A tyrosine on a loop marks one end of this site on the aspartate carbamoyltransferase regulatory chain from Bacteroidales. From there, an exposed strand leads to a patch of hydrophobic side chains.

The target sequence is: MAPHVKLNIIRDYEVIEKKEVYMPDDLKGIVKCANPKCITNNEPMATLFHVTDKENCVLKCHYCEKEQRKEEIVIL

The starting design, a 70-residue minibinder, is: GPLIEARLRQLHDGDVMLALVPEDDRLTPYVVDKNGRVTRYPASDFGLDDVTDVDAAAERAAIAFLLRNQ

Modelled complex:
Amino acid sequence: MAPHVKLNIIRDYEVIEKKEVYMPDDLKGIVKCANPKCITNNEPMATLFHVTDKENCVLKCHYCEKEQRKEEIVIL
Amino acid sequence: GPLIEARLRQLHDGDVMLALVPEDDRLTPYVVDKNGRVTRYPASDFGLDDVTDVDAAAERAAIAFLLRNQ
């Protein structure tokens, strides 16, 4: 079962929208690559990660191909 | 503050809930855990500093939550 979360958008103390959001297959511009040699840490460009294990939050960088686990994840 | 947190507790159904609340010119993420405990996070913790579109903010915030709270 893919990980998900119940999201509520609030305005004026009321719920105006409810969503269930699932972990997608790809993450663009959300996670910083932990490899300091990665091109994404050395040029002004968006990161791109493939989610190889959604349950355990294992991500593979598209550019340097290194894997990152949840403990290494930095949100941009 | 205390008014929004009280409202979020009323809305909570016993499961983990992520809420986006407009505060000033930003969307502030709040998380209500299974016990009804409300935590307010800075927008930067969820990568929301530069996001102006509500639908984009919603998706980004939910992904950030899933990455942080596994």

The binder's first helix meets that tyrosine, target Tyr13, its first strand pairs with the target's strand, and its second helix covers the hydrophobic patch. All structures and outcomes here come from computational prediction, with nothing measured at the bench. Each candidate is compared with the parent sequence, the best design so far.

## Position 18

What happens if we change binder leucine 18 to isoleucine? The modelled interface holds about level. Both strand residues touch target Leu7 and form backbone hydrogen bonds with target Lys6 and Asn8. Isoleucine also reaches target Val5, while binder Asp15 loses its salt bridge to target Lys6. The parent sequence stays.

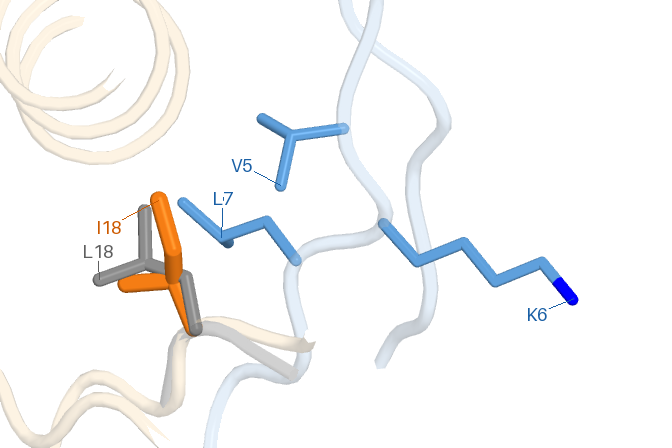
Leucine 18 to isoleucine, with the old side chain gray, the new one orange, and target Val5, Lys6 and Leu7 blue. In every panel, a dashed line is a polar contact in that particular model; the text follows the consensus of the predictions, so the two can differ.

## Position 60

How does arginine 60 to phenylalanine fare in the second helix? The calculation has no real preference, so arginine remains. The ring gives up hydrogen bonds to the backbone of target Gly29 and Leu76, keeps contact with Ile30 and adds Ile75. Hydrophobic packing may offset the lost bonds.

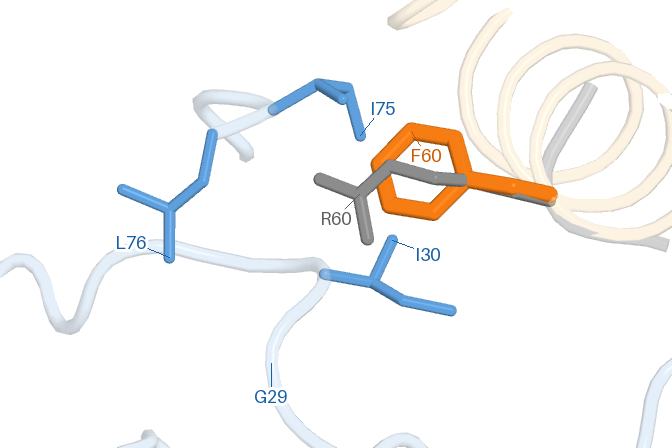
Arginine 60 to phenylalanine, with target Gly29, Ile30, Ile75 and Leu76.

## Position 22

And proline 22 to valine, in the first strand? The modelled interface improves, and this candidate becomes the parent sequence. Proline only grazes target Ile10, whereas valine forms a backbone hydrogen bond with it and rests against target Arg11. Proline has no amide hydrogen to donate, so replacing it probably lets the strand pairing extend.

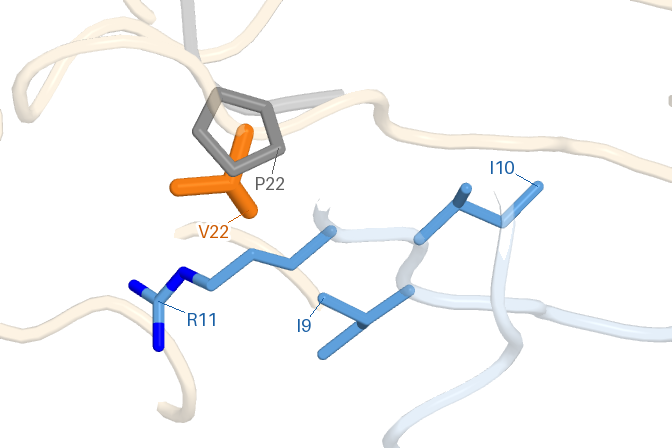
Proline 22 to valine, beside target Ile9, Ile10 and Arg11.

## Position 66

What would you expect from leucine 66 to aspartate? This change is disfavored by the calculation and dropped. Near the end of the second helix, leucine lies against target Pro3, His4, Val5, Tyr22 and Met23; aspartate keeps only Val5 and Met23. A short, charged side chain likely covers this largely nonpolar surface poorly and is costly to remove from water.

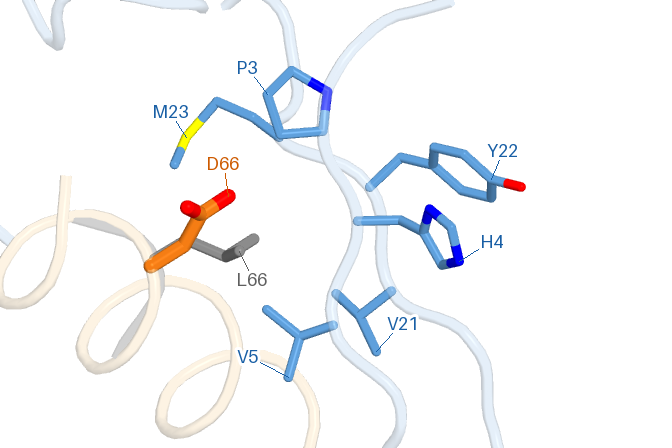
Leucine 66 to aspartate, among target Pro3, His4, Val5, Tyr22 and Met23.

## Positions 7 and 18

What if arginine 7 to methionine comes with leucine 18 to methionine? The result is much the same, and neither is kept. In the first helix, Met7 trades a salt bridge with target Glu14 and a hydrogen bond to Tyr13 for packing against target Ile10, Tyr13 and Glu14. Binder Met18 preserves leucine's backbone bonds and its contact with target Leu7.

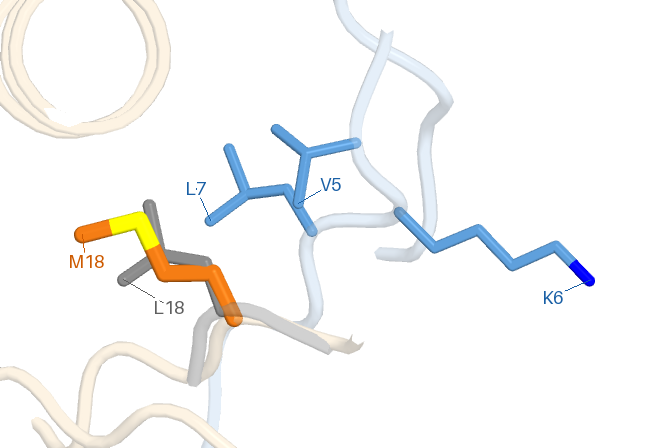
Leucine 18 to methionine, next to target Val5, Lys6 and Leu7.

## Position 52

Does threonine 52 to aspartate make a difference? Hardly any, by the calculation, and threonine stays. Neither residue makes lasting contact with the target from this binder loop, so the added charge presumably has nothing there to act on.

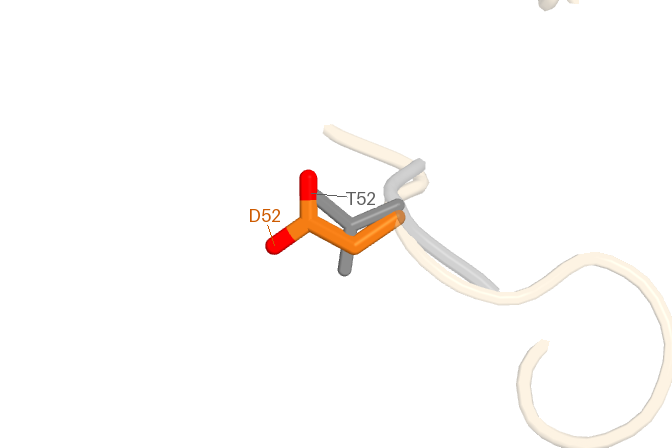
Threonine 52 to aspartate, with no target residue close enough to draw.

## Position 7

Where does arginine 7 to tyrosine leave us? About where we were, with the same parent sequence. The new ring still touches target Tyr13 and hydrogen-bonds to its backbone. It also meets target Ile10, which may make up for the missing salt bridge to Glu14.

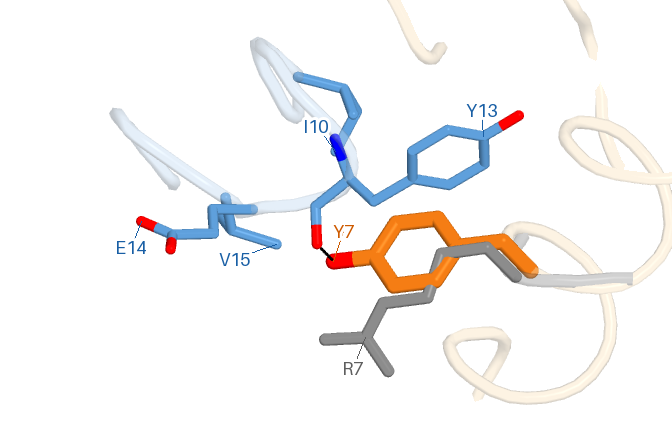
Arginine 7 to tyrosine, with target Ile10, Tyr13, Glu14 and Val15.

## Positions 11 and 62

What follows from leucine 11 to valine together with alanine 62 to leucine? The modelled interface deteriorates sharply, and both are discarded. In the first helix, Val11 keeps target Val15 but loses Ile10. In the second, Ala62 touches only target Val21, while leucine also reaches Val5 and Leu7. Extra contact need not mean a better fit: the larger residue may crowd the helix, though the pairing prevents us from blaming it alone.

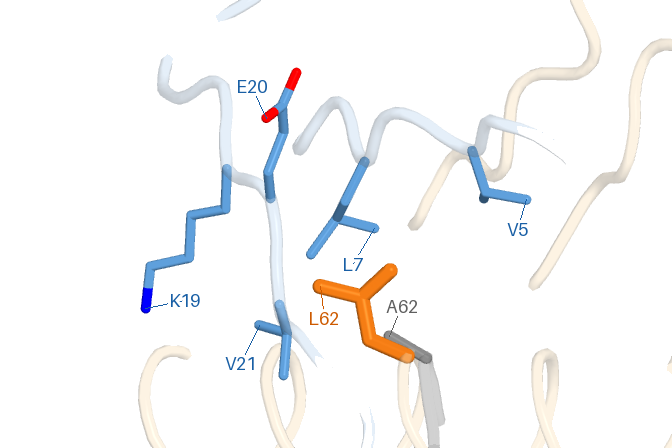
Alanine 62 to leucine, facing target Val5, Leu7 and Val21.

## Positions 7 and 66

How about arginine 7 to isoleucine with leucine 66 to lysine? This candidate is strongly disfavored and set aside. Binder Ile7 still touches target Tyr13 but loses arginine's polar bonds. Binder Lys66 hydrogen-bonds to the backbone of target Ala2 and keeps Val5 and Met23, yet leaves Pro3, His4 and Tyr22. The aspartate result makes charge at 66 a suspect, although Ile7 may contribute.

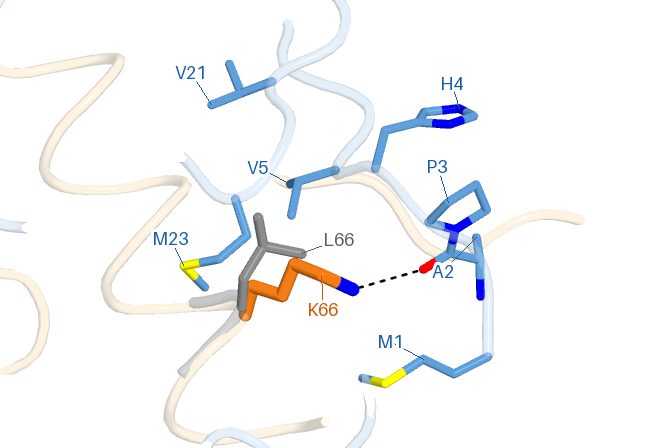
Leucine 66 to lysine, near target Ala2, Pro3, His4, Val5 and Met23.

## Glutamine at position 7

What does arginine 7 to glutamine do on its own? The modelled interface is essentially unchanged, and arginine is retained. Glutamine keeps both the packing on target Tyr13 and the hydrogen bond to its backbone. The salt bridge to target Glu14 disappears, which suggests it is dispensable.

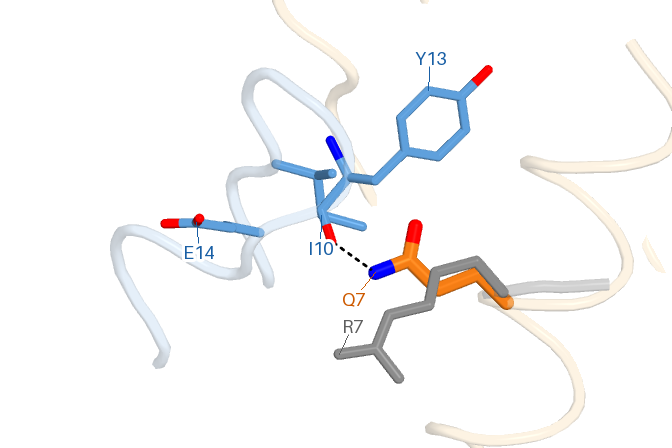
Arginine 7 to glutamine, beside target Ile10, Tyr13 and Glu14.

## Position 17

Which way does methionine 17 to serine tip the calculation? Neither way, so the parent sequence stands. Methionine leans on target Asn8, and serine touches Lys6 instead. A large hydrophobic side chain seems unnecessary at this strand position.

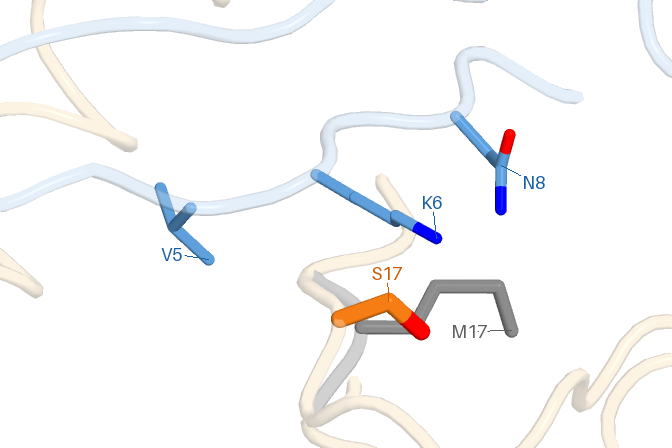
Methionine 17 to serine, with target Val5, Lys6 and Asn8.

## Position 69

What of asparagine 69 to serine, at the end of the second helix? It comes out about even and is not adopted. Both residues merely brush target Lys70, so there is probably little interaction to gain or lose.

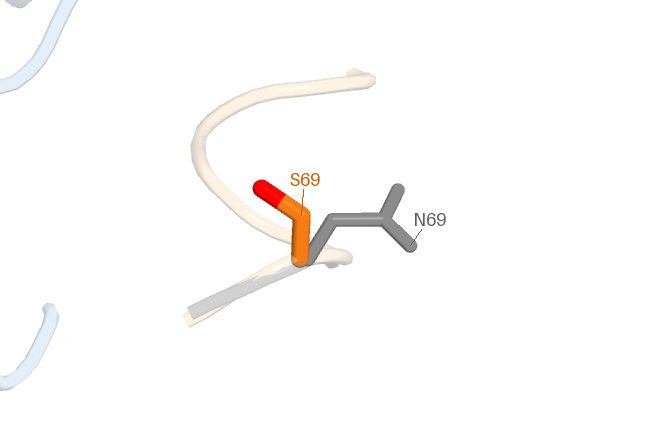
Asparagine 69 to serine, with no target residue near enough to show.

## Positions 55 and 63

How do aspartate 55 to glutamate and isoleucine 63 to valine fare together? These second-helix changes are neither favored nor disfavored, and neither carries forward. The longer Glu55 forms a salt bridge with target Lys19 but remains near the like charge of target Glu17. Binder Val63, though smaller, preserves isoleucine's contacts with target Pro24 and Ile30.

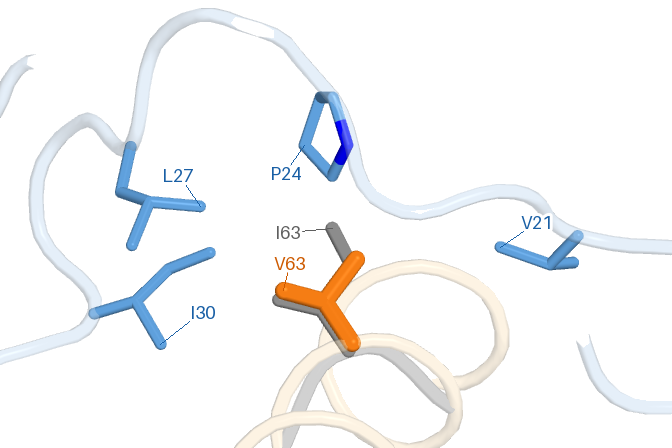
Isoleucine 63 to valine, among target Val21, Pro24, Leu27 and Ile30.

## Positions 19 and 66

What is your guess for alanine 19 to glutamate with leucine 66 to phenylalanine? The modelled interface deteriorates, and the pair is dropped. On the binder's strand, Glu19 hydrogen-bonds to target Asn8, which alanine scarcely reaches. Binder Phe66 retains target Pro3, Val5 and Met23 but loses His4 and Tyr22. Shape may matter at 66 as well as hydrophobicity, though the glutamate could also be responsible.

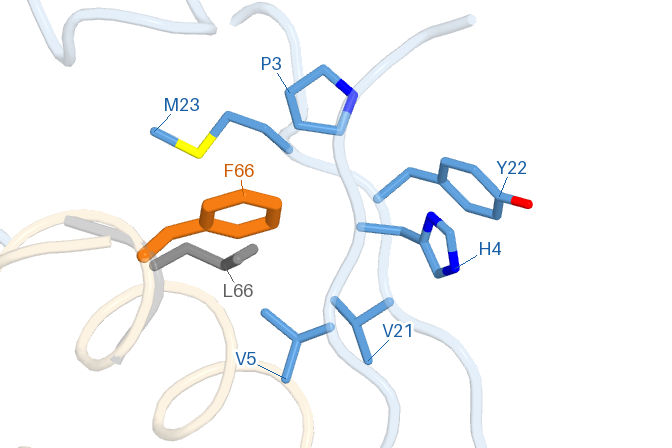
Leucine 66 to phenylalanine, with target Pro3, His4, Val5, Tyr22 and Met23.

## Position 68

What comes of reversing a charge, with arginine 68 to glutamate? The calculation barely registers it, and arginine stays. From the second helix, arginine only skims target Lys70 and Ile75, while glutamate settles against Ile75. The sign of the charge appears unimportant here.

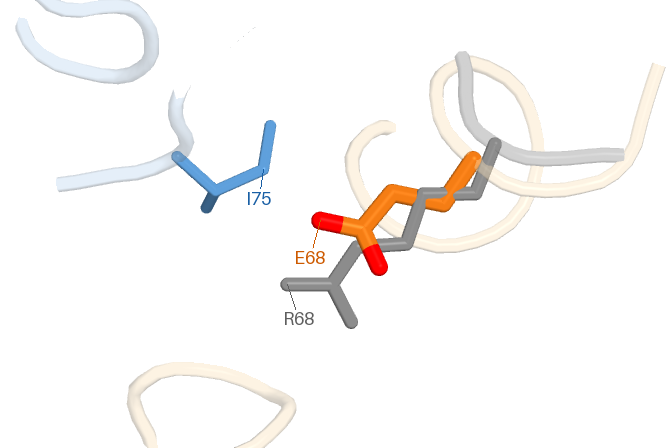
Arginine 68 to glutamate, beside target Ile75.

## Alanine at position 22

And if we change valine 22 to alanine? The modelled interface holds steady, with valine remaining in the parent sequence. Alanine makes the same backbone hydrogen bond to target Ile10 and also touches Arg11. This supports the idea that the earlier gain comes from replacing proline, with valine's branched side chain adding little.

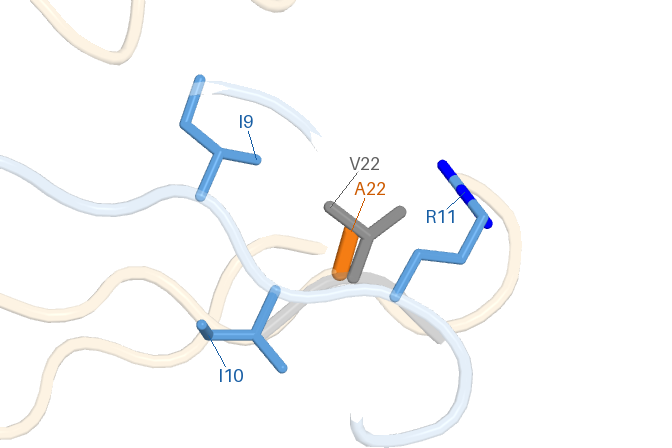
Valine 22 to alanine, next to target Ile9, Ile10 and Arg11.

## Positions 15 and 62

How does the calculation treat aspartate 15 to glutamate with alanine 62 to phenylalanine? It disfavors them heavily, and neither survives. In its loop, Glu15 loses aspartate's packing and salt bridge with target Lys6. Binder Phe62 spreads beyond target Val21 to Val5 and Tyr22, while binder Leu66 loses target His4 and Tyr22. Bulk at 62 may displace this helical neighbor, but again that change is not isolated.

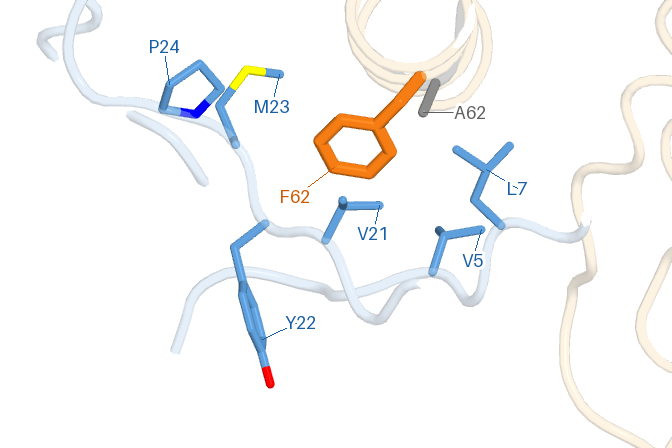
Alanine 62 to phenylalanine, among target Val5, Leu7, Val21 and Tyr22.

## Positions 19 and 58

What do added hydroxyls bring, in alanine 19 to serine and alanine 58 to threonine? The modelled interface deteriorates, so both alanines stay. Binder Ser19 turns a faint contact with target Asn8 into a hydrogen bond. In the second helix, Thr58 keeps target Ile9 and bonds to Lys19, but binder Val54 loses its contact with that isoleucine. The new bonds may not repay the cost of shedding water; the contacts alone do not settle it.

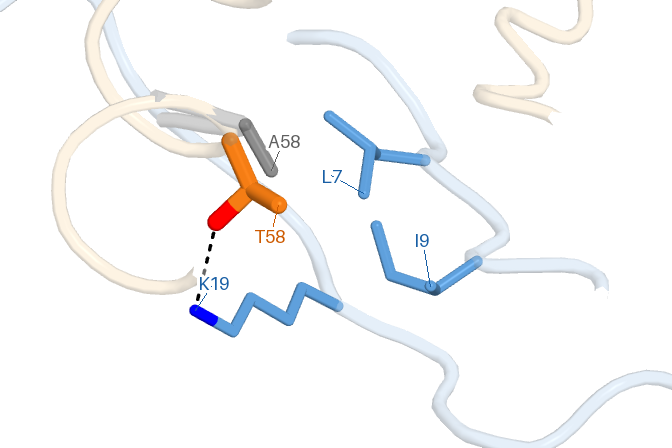
Alanine 58 to threonine, with target Leu7, Ile9 and Lys19.

## Positions 41 and 61

What should we expect from tyrosine 41 to leucine with alanine 61 to phenylalanine? This candidate is favored by the calculation, and both changes are kept. Loop position 41 has no stable target contact before or after. Ala61 has none either, but phenylalanine reaches from the second helix to target Leu7. Binder Leu18 also gains target Val5, and binder Ala58 gains target Lys19, although a few contacts elsewhere lapse. The ring plausibly fills unused space, but an indirect effect of Leu41 cannot be excluded.

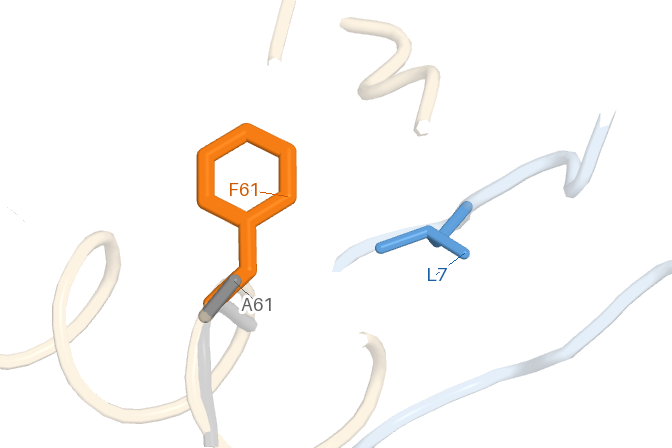
Alanine 61 to phenylalanine, beside target Leu7.

## What the target asks of a binder

The best design carries proline 22 to valine, tyrosine 41 to leucine and alanine 61 to phenylalanine. Its interface is confidently predicted, and the calculation favors it over the start by a wide margin.

Its sequence is: GPLIEARLRQLHDGDVMLALVVEDDRLTPYVVDKNGRVTRLPASDFGLDDVTDVDAAAERFAIAFLLRNQ

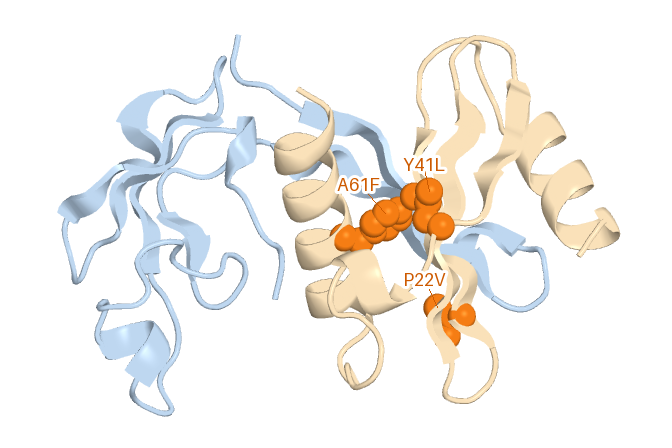
The final complex, with the target pale blue, the binder pale orange and the side chains that differ from the start as orange spheres.

The predictions favor a binder strand whose positions 18, 20 and 22 pair with the backbone of target Lys6, Asn8 and Ile10. Leucine, isoleucine or methionine serves at 18, and valine or alanine is preferred to proline at 22.

They also favor a hydrophobic face on the second helix. Binder Leu66 covers target Pro3, His4, Val5 and Met23; binder Leu67 meets target Met23, Leu27, Leu59 and Ile73; and isoleucine or valine at 63 lies against target Pro24 and Ile30. Paired changes suggest, less firmly, phenylalanine at 61 and alanine at 62. Around target Tyr13, which binder Leu3 and Ile4 touch, there is more freedom: binder position 7 accepts arginine, glutamine, tyrosine or methionine.

The calculations argue against charge at binder position 66 and, with the same caution about pairs, against bulk at 62, an aromatic ring at 66, and polar replacements for the alanines at 19 and 58.